# Tuning a nanobody against a YdhG-like protein

The surface this nanobody covered, on a YdhG-like domain-containing protein from Micromonospora, was a helix near the C-terminus and a neighbouring stretch that was mostly loop. All structures and binding changes here were computed, with nothing measured at the bench.

Target: MSIDDYLAGLAGPLREIGEKLTPIIAATLPGATGAMWHGHPVWSLGDRPGQRPVCLVKAYGSYVTFGLWRGQEITDPSGRLIPGARAMAAVKLRDVADIDPALFSDWLHAAAHLEEA

Starting nanobody: DVQLVESGGGLVHPGGSLRLSCAASGRTSDIYIMGWFRQAPGKDREFVAAITWRSGLAYYADSVQGRFTISRDNDKNSVYLQMNSLKPEDTAVYYCAAIGPKGLFSSPTSYTYWGRGTQVTVSS

Here is the predicted structure of the unmutated complex.
Amino acid sequence: MSIDDYLAGLAGPLREIGEKLTPIIAATLPGATGAMWHGHPVWSLGDRPGQRPVCLVKAYGSYVTFGLWRGQEITDPSGRLIPGARAMAAVKLRDVADIDPALFSDWLHAAAHLEEA
Amino acid sequence: DVQLVESGGGLVHPGGSLRLSCAASGRTSDIYIMGWFRQAPGKDREFVAAITWRSGLAYYADSVQGRFTISRDNDKNSVYLQMNSLKPEDTAVYYCAAIGPKGLFSSPTSYTYWGRGTQVTVSS
């Protein structure tokens, strides 16, 4: 199953969110590979899916989660990233209007920069 | 390393305007956020404004919101602070600073690189 297949299977509003997110992620993380891992899209820097993962997209019943594995380490002036387990942080997206391409690109760039250190 | 050089400070009457500039050089690829801080005599250095280097998203202290505008020109590796409606309380040495991806953007202890500062005096 591809990421495109995963998105095509989502209810219309959630599909729109995923389809707006994936170009942002791809453009910001040209060195990362997007693949299905554990039933949802994951972008990783290693040679295999889930090896050195950076971010994820996962649809639920009424929202899409955009998550960062090291999100708690990132400077987030907006305060929109909500801490999760370990070092993770995420934002829940219920509408395409909840996507801020500039902000999300800054988050992804910061996450990638952390991996270079 | 990153070198930061401020300019544009001076003396201005209340209600006046000044534009500060900060030129960055060196390994500017290390910059994630550029910020402006200020320090009045006998006071701690305080956050004024910050801008994300890549996307240009701006953030401000409450005391300057609506009066100051931070901007950047990545071609010139520069950040600017347009200060309008200046008040005597804005009198301080203004510092340009830069931070990598970690830390709190409003905390001076999170910033790695600092300029020498430029004096702004708002007086009758």
């Amino acid at each position: 199953m591809s990421i495109d297949d995963y998105l095509a299977g989502l209810a219309g509003p959630l599909r729109e969110i995923g389809e707006k997110l994936t170009p942002i992620i791809a453009a910001t993380l040209p060195g990362a590979t997007g693949a299905m891992w554990h039933g949802h899209p994951v972008w990783s820097l290693g040679d295999r899916p889930g090896q050195r993962p950076v971010c994820l997209v996962k649809a639920y019943g009424s929202y899409v989660t955009f998550g960062l594995w090291r999100g708690q380490e990132i400077t987030d002036p907006s305060g929109r990233l909500i801490p999760g387990a370990r070092a993770m942080a995420a934002v829940k997206l219920r509408d395409v209007a909840d996507i801020d391409p500039a902000l999300f690109s800054d988050w992804l760039h910061a996450a990638a920069h952390l991996e270079e250190a | 390393d990153v070198q930061l050089v401020e300019s544009g400070g001076g003396l201005v009457h209340p209600g006046g305007s000044l534009r500060l500039s900060c030129a960055a050089s060196g390994r500017t690829s290390d910059i994630y956020i550029m910020g402006w801080f200020r320090q009045a005599p006998g006071k701690d250095r305080e956050f004024v404004a910050a801008i994300t280097w890549r996307s240009g998203l701006a953030y401000y202290a409450d005391s300057v919101q609506g009066r100051f505008t931070i901007s950047r020109d990545n071609d010139k590796n520069s950040v600017y602070l347009q200060m309008n409606s200046l008040k005597p309380e804005d009198t301080a040495v203004y510092y340009c600073a830069a931070i990598g991806p970690k830390g709190l953007f409003s905390s001076p202890t999170s910033y790695t690189y600092w300029g020498r500062g430029t004096q702004v005096t708002v007086s009758s």

Numbering ran sequentially along each chain, rather than by an antibody scheme. Each mutant was built on and compared with the best design so far, the template. Swaps always refer to the nanobody, whose binding loops are CDR1, CDR2 and CDR3.

## S29R, Y32V and G103P

In CDR1, S29 grazed target H113, while Y32 lay against target T75, D106 and A110 and hydrogen-bonded to T75's backbone. The backbone of CDR3's G103 also bonded to T75.

With these swaps, the modelled complex seemed far more loosely bound, and its arrangement was uncertain. Valine probably could not span the tyrosine's patch, and proline lacks a backbone NH to donate.

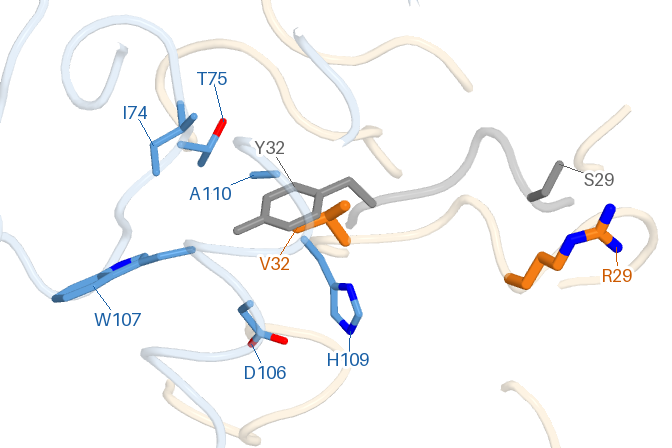
Y32V and S29R near target T75, D106 and A110, with old side chains gray, new ones orange and target residues blue. Each close-up shows one of several predicted models, with close polar atoms joined by dashes; the discussion ignores those that don't recur across predictions.

## L57T and Y59F

In CDR2, L57 rested on target A102 and L103, and Y59 on target P77.

The predicted verdict was strongly detrimental, with no reliable placement. Threonine offered less greasy surface and phenylalanine lacked the hydroxyl; either might have mattered.

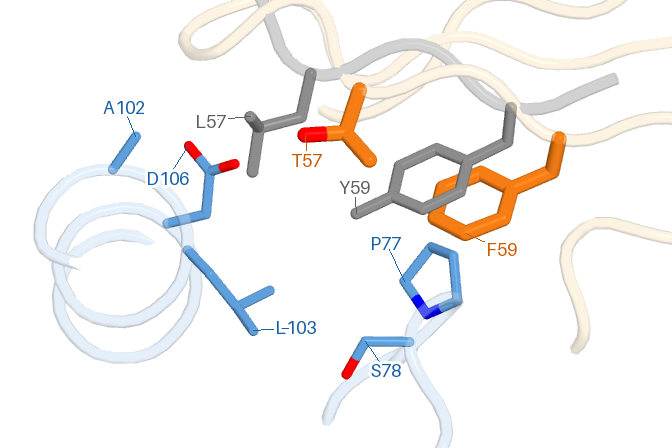
L57T and Y59F near target P77, A102 and L103.

## S55G and Y59H

CDR2's S55 hydrogen-bonded to target D106 and the backbone of target A102, while Y59 covered target P77.

The takeaway: predicted binding deteriorated sharply, and no clear pose emerged. Losing serine's hydroxyl plausibly loosened the hold on the helix, though histidine may have contributed.

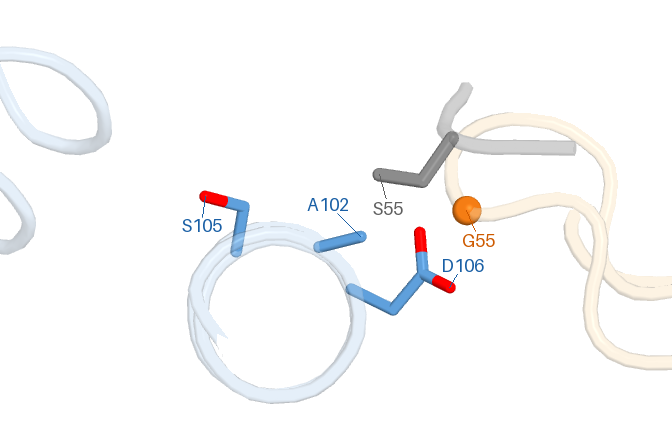
S55G beside target A102, S105 and D106.

## I99K, K102R and S107P

Within CDR3, I99 and S107 had no lasting target contacts. K102 formed a salt bridge with target E73 and touched target L114, near the like-charged target R70.

With this trio, the modelled complex seemed more tightly bound, and the mutant became the template. K99 hydrogen-bonded to target T75, R102 kept the salt bridge, and P107 made no steady contact. Nanobody G103 gained a backbone bond to target E73, and nanobody F105 reached T75. Better polar pairing along this stretch probably helped, though no single swap could be credited.

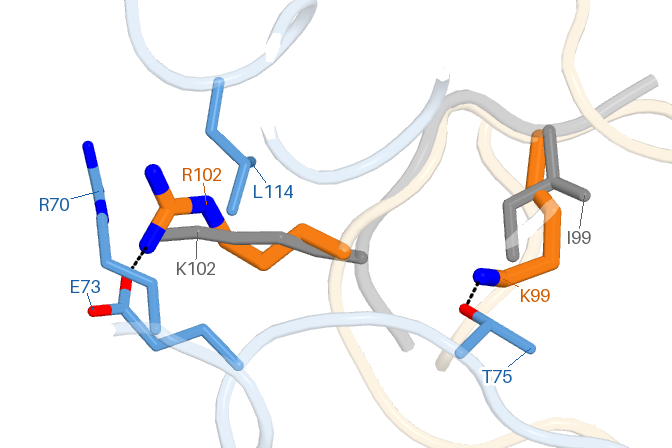
I99K and K102R with target R70, E73, T75 and L114.

## M34V and S106V

Neither M34 in CDR1 nor S106 in CDR3 touched the target consistently.

The computed verdict was beneficial, and both swaps joined the template. Neither valine made steady contact either, so the interface did not explain the gain. They may have steadied the loops.

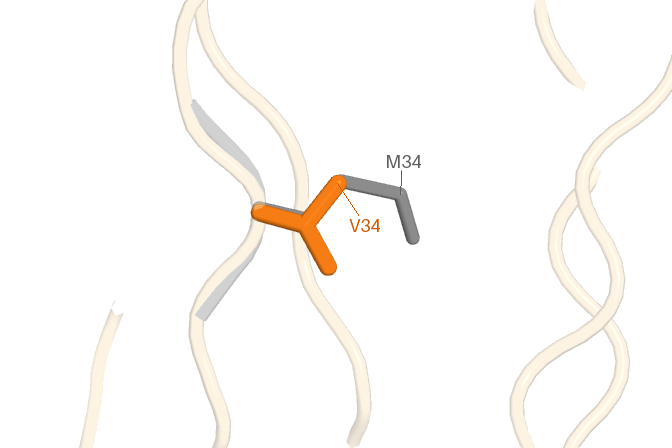
M34V, with no target residue close enough to draw.

## K99R and F105Y

In CDR3, K99 hydrogen-bonded to target T75, and F105 lay across target T75 and P77.

The upshot was a steep fall in predicted binding. Both replacements kept those contacts, but nanobody G103 lost its backbone bond to target E73. The larger side chains perhaps nudged CDR3 out of position.

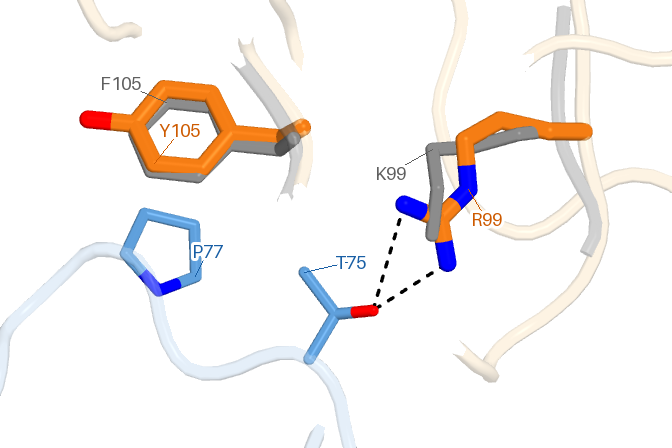
K99R and F105Y beside target T75 and P77.

## Y59F, P101I and G103R

Y59 touched target P77. In CDR3, P101 nestled against target A110 and H113 with its backbone bonded to target T75, and G103's backbone bonded to target E73 and T75.

The mutant was predicted to be held much more loosely, with no dependable pose. Replacing both rigid proline and tiny glycine may have reshaped the backbone that made those bonds.

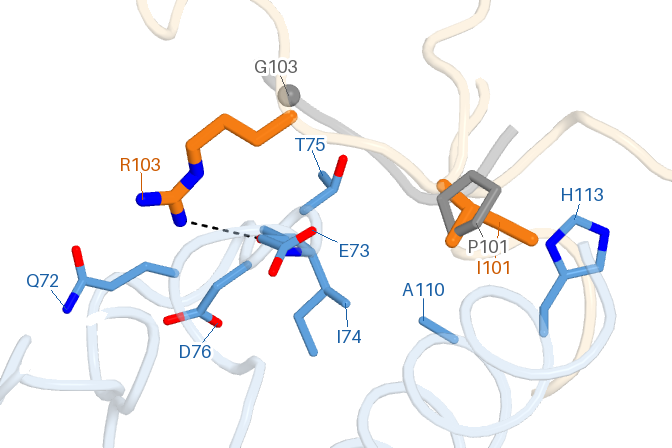
P101I and G103R near target E73, T75, A110 and H113.

## S29G, L57P and Y59R

S29 brushed target H113, L57 covered target A102 and L103, and Y59 met target P77.

The computed verdict was heavily detrimental, leaving the docking unresolved. Proline could have distorted CDR2, and charged arginine seemed a poor substitute for a ring against P77.

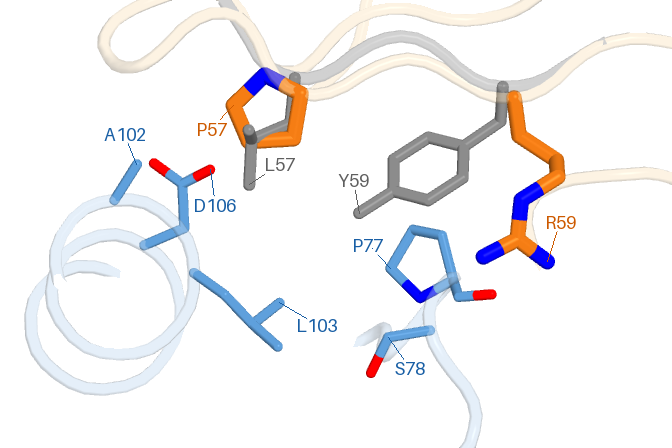
L57P and Y59R laid onto the template's pose, near target P77, A102 and L103.

## S55K, L57D and R102Y

S55 bonded to target A102 and D106, L57 touched target A102 and L103, and R102 paired with target E73.

Here, predicted binding deteriorated badly, and the nanobody's position was unclear. The swaps crowded a small polar site, put charge against a greasy patch and removed a salt bridge, any of which could have hurt.

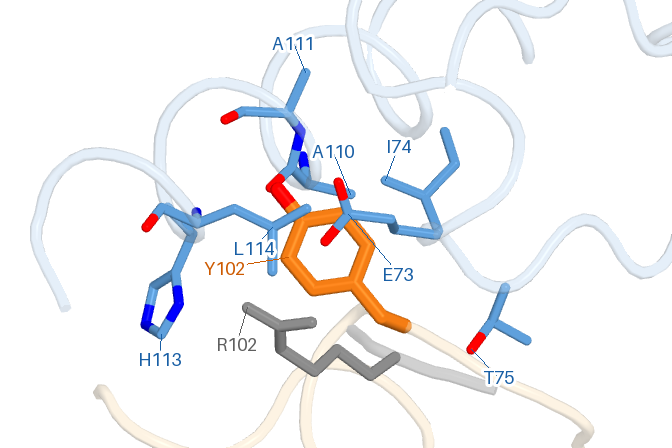
R102Y laid onto the template's pose, near target E73, T75 and L114.

## L57W and F105Q

L57 sat against target A102 and L103, and F105 against target T75 and P77.

With this pair, the modelled complex seemed far looser. W57 touched target P77, S78 and L103, while Q105 kept only P77. Nanobody Y32 gained a bond to T75's backbone, but nanobody S55 and G103 lost theirs to target A102 and E73. Tryptophan's bulk or the missing phenyl ring may have shifted the fit.

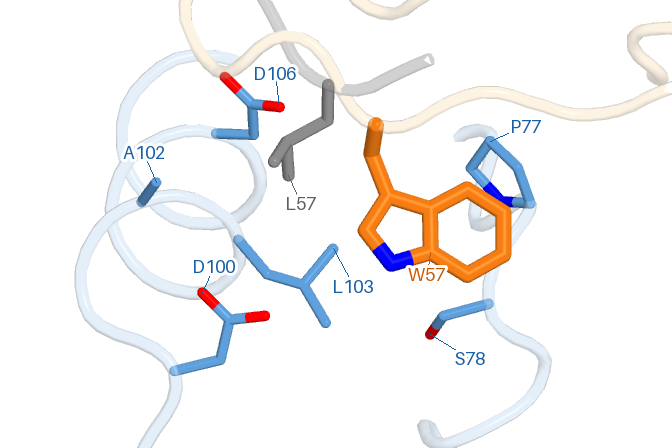
L57W among target P77, S78, A102 and L103.

## I33L, L57V and F105N

CDR1's I33 touched target T75, L57 met target A102 and L103, and F105 covered T75 and target P77.

The predicted verdict was detrimental. L33 moved to P77, V57 kept only A102, and N105 lost steady contact. New CDR3 contacts with target Q72, T75 and P77 apparently did not make up for the thinner hydrophobic cover.

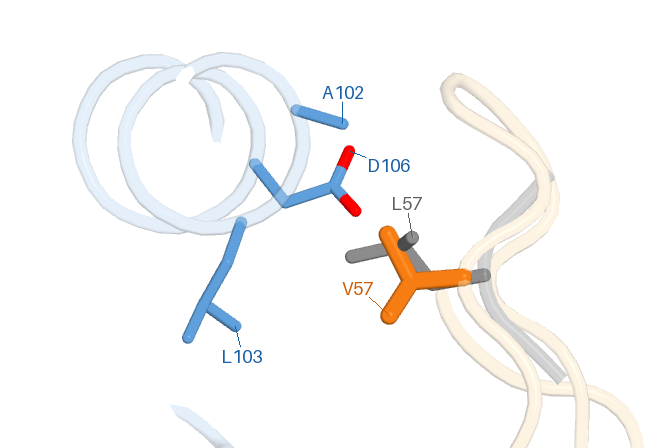
L57V near target A102, L103 and D106.

## Y59R, G100V and G103R

Y59 leaned on target P77. In CDR3, G100 skimmed target T75, and G103 made backbone bonds to target E73 and T75.

The takeaway was a large drop in predicted binding, without a trustworthy pose. The close approach of CDR3 probably left little room for side chains at the glycines, although Y59's ring was lost too.

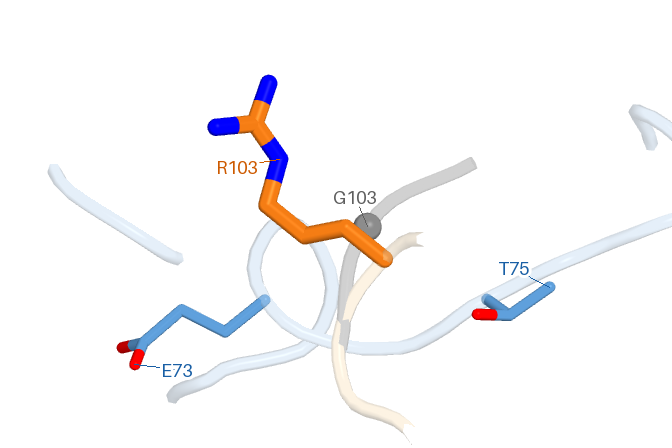
G103R beside target E73 and T75.

## S55T, L57A and F105L

S55 bonded to target A102 and D106, L57 contacted target A102 and L103, and F105 spanned target T75 and P77.

With these swaps, the computed complex seemed more loosely bound. T55 kept a bond to D106 but not to A102, A57 lost contact, and L105 retained both partners. New hydrogen bonds from nanobody Y32 to T75 and nanobody R54 to target S105 seemingly could not offset the weaker grip near A102.

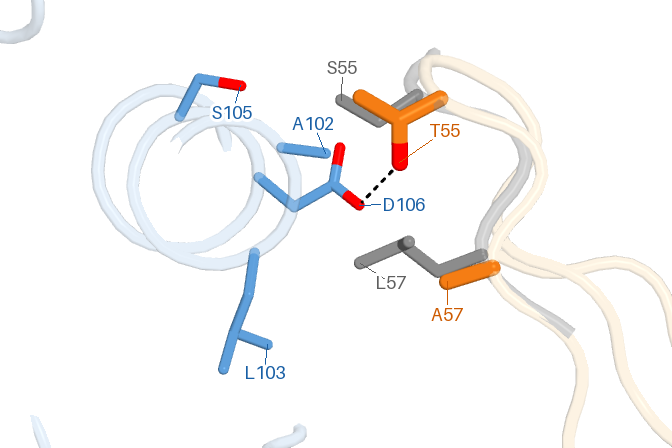
S55T and L57A near target A102, L103, S105 and D106.

## P101A and R102L

P101 touched target A110 and H113, and R102 reached target E73 and L114.

The modelled verdict was unfavorable. Both positions kept their backbone bonds to target T75, but A101 no longer reached H113, and L102 touched E73 and L114 without a salt bridge. Proline's ring, the positive charge or both had probably been contributing.

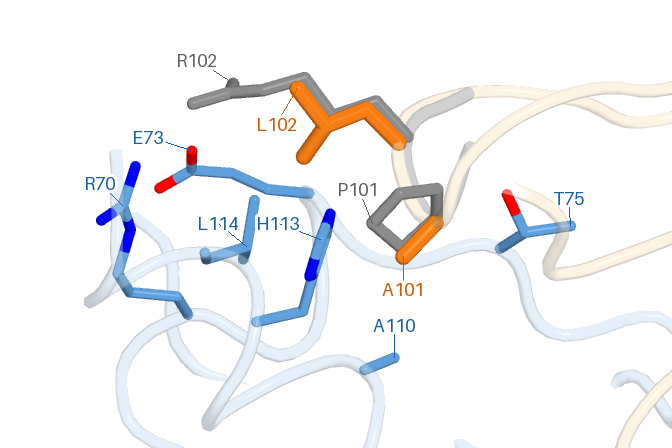
P101A and R102L with target E73, T75, A110, H113 and L114.

## I33Y, S55W and R102P

I33 contacted target T75, S55 bonded to target A102 and D106, and R102 paired with target E73.

In short, predicted binding fell heavily, and no convincing arrangement appeared. Tryptophan was probably too large for serine's niche, while proline removed both a charge and a backbone NH.

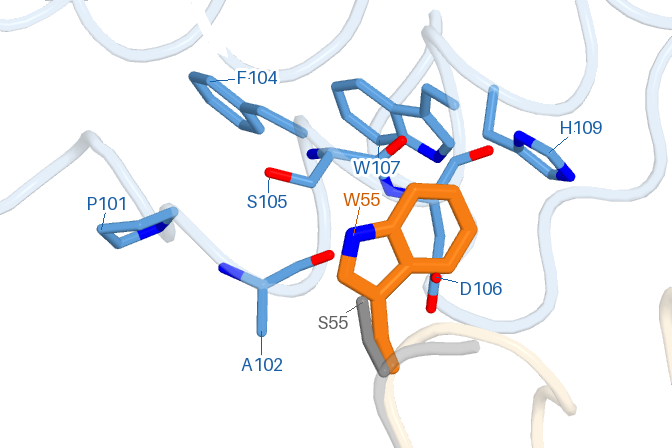
S55W laid onto the template's pose, near target A102, S105 and D106.

## Y59G and L104I

Y59 rested on target P77, and CDR3's L104 only grazed target T75.

The modelled complex seemed much more loosely bound. I104 still grazed T75, but G59 lost contact. Nanobody T52 shifted its packing from target D106 to P77, and nanobody S55 lost its bond to target A102. This suggested that the tyrosine had helped position CDR2.

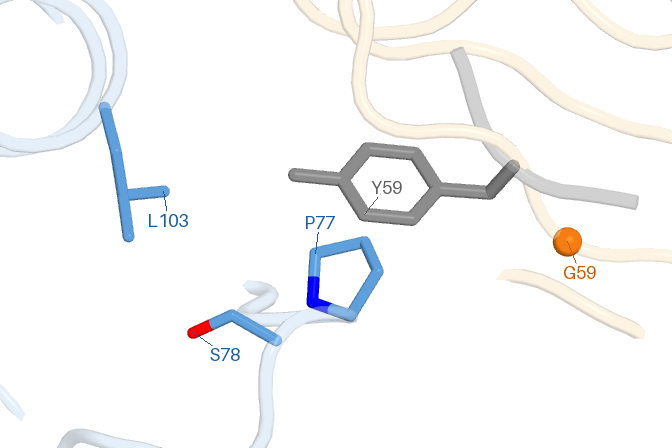
Y59G near target P77, S78 and L103.

## Y32W, L57I and P101D

Y32 touched target T75, D106 and A110, and now bonded to D106's backbone. L57 met target A102 and L103, and P101 met target A110 and H113.

The predicted verdict was severely detrimental, with the pose left in doubt. Tryptophan lacked tyrosine's hydroxyl, and aspartate may have buried a charge against the helix.

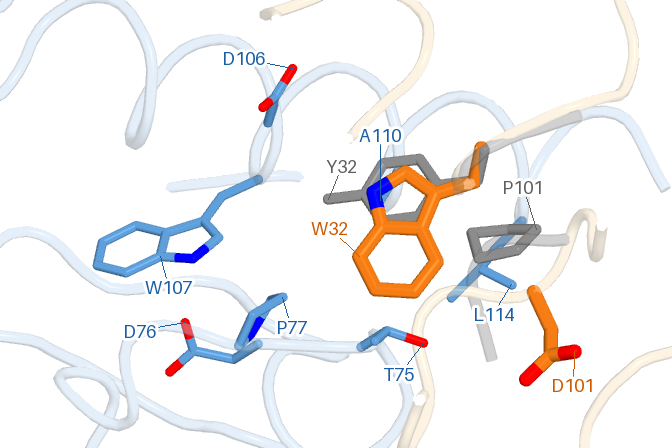
Y32W and P101D laid onto the template's pose, near target T75, D106 and A110.

## What this target wants

The best design carried M34V, I99K, K102R, S106V and S107P. Its predicted binding was far better than the start's, with moderate confidence in the interface.

Final nanobody: DVQLVESGGGLVHPGGSLRLSCAASGRTSDIYIVGWFRQAPGKDREFVAAITWRSGLAYYADSVQGRFTISRDNDKNSVYLQMNSLKPEDTAVYYCAAKGPRGLFVPPTSYTYWGRGTQVTVSS

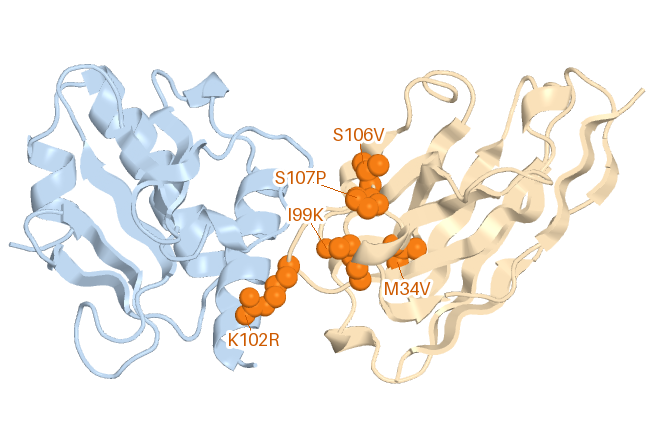
The final complex, with the target pale blue, the nanobody pale orange and changed side chains as orange spheres.

Because swaps came in groups, single-position preferences remained inferences. Along target E73 and T75, the predictions favored a CDR3 with lysine at 99, proline at 101, a positive residue at 102 and glycine at 103, pairing largely through its backbone.

On the helix, they favored nanobody Y32 against target D106 and A110, small hydroxyl residues at nanobody 52 and 55 bonding to D106, and nanobody L57 over target A102 and L103. Around target T75 and P77, they favored keeping nanobody I33 and the rings of nanobody Y59 and F105.

The predictions argued against bulk at nanobody 55 or 103, removing the charge at 102, and replacing L57, Y59 or F105, even with close relatives. Both gains came from mutants that kept the existing anchors and changed positions previously lacking steady target contact.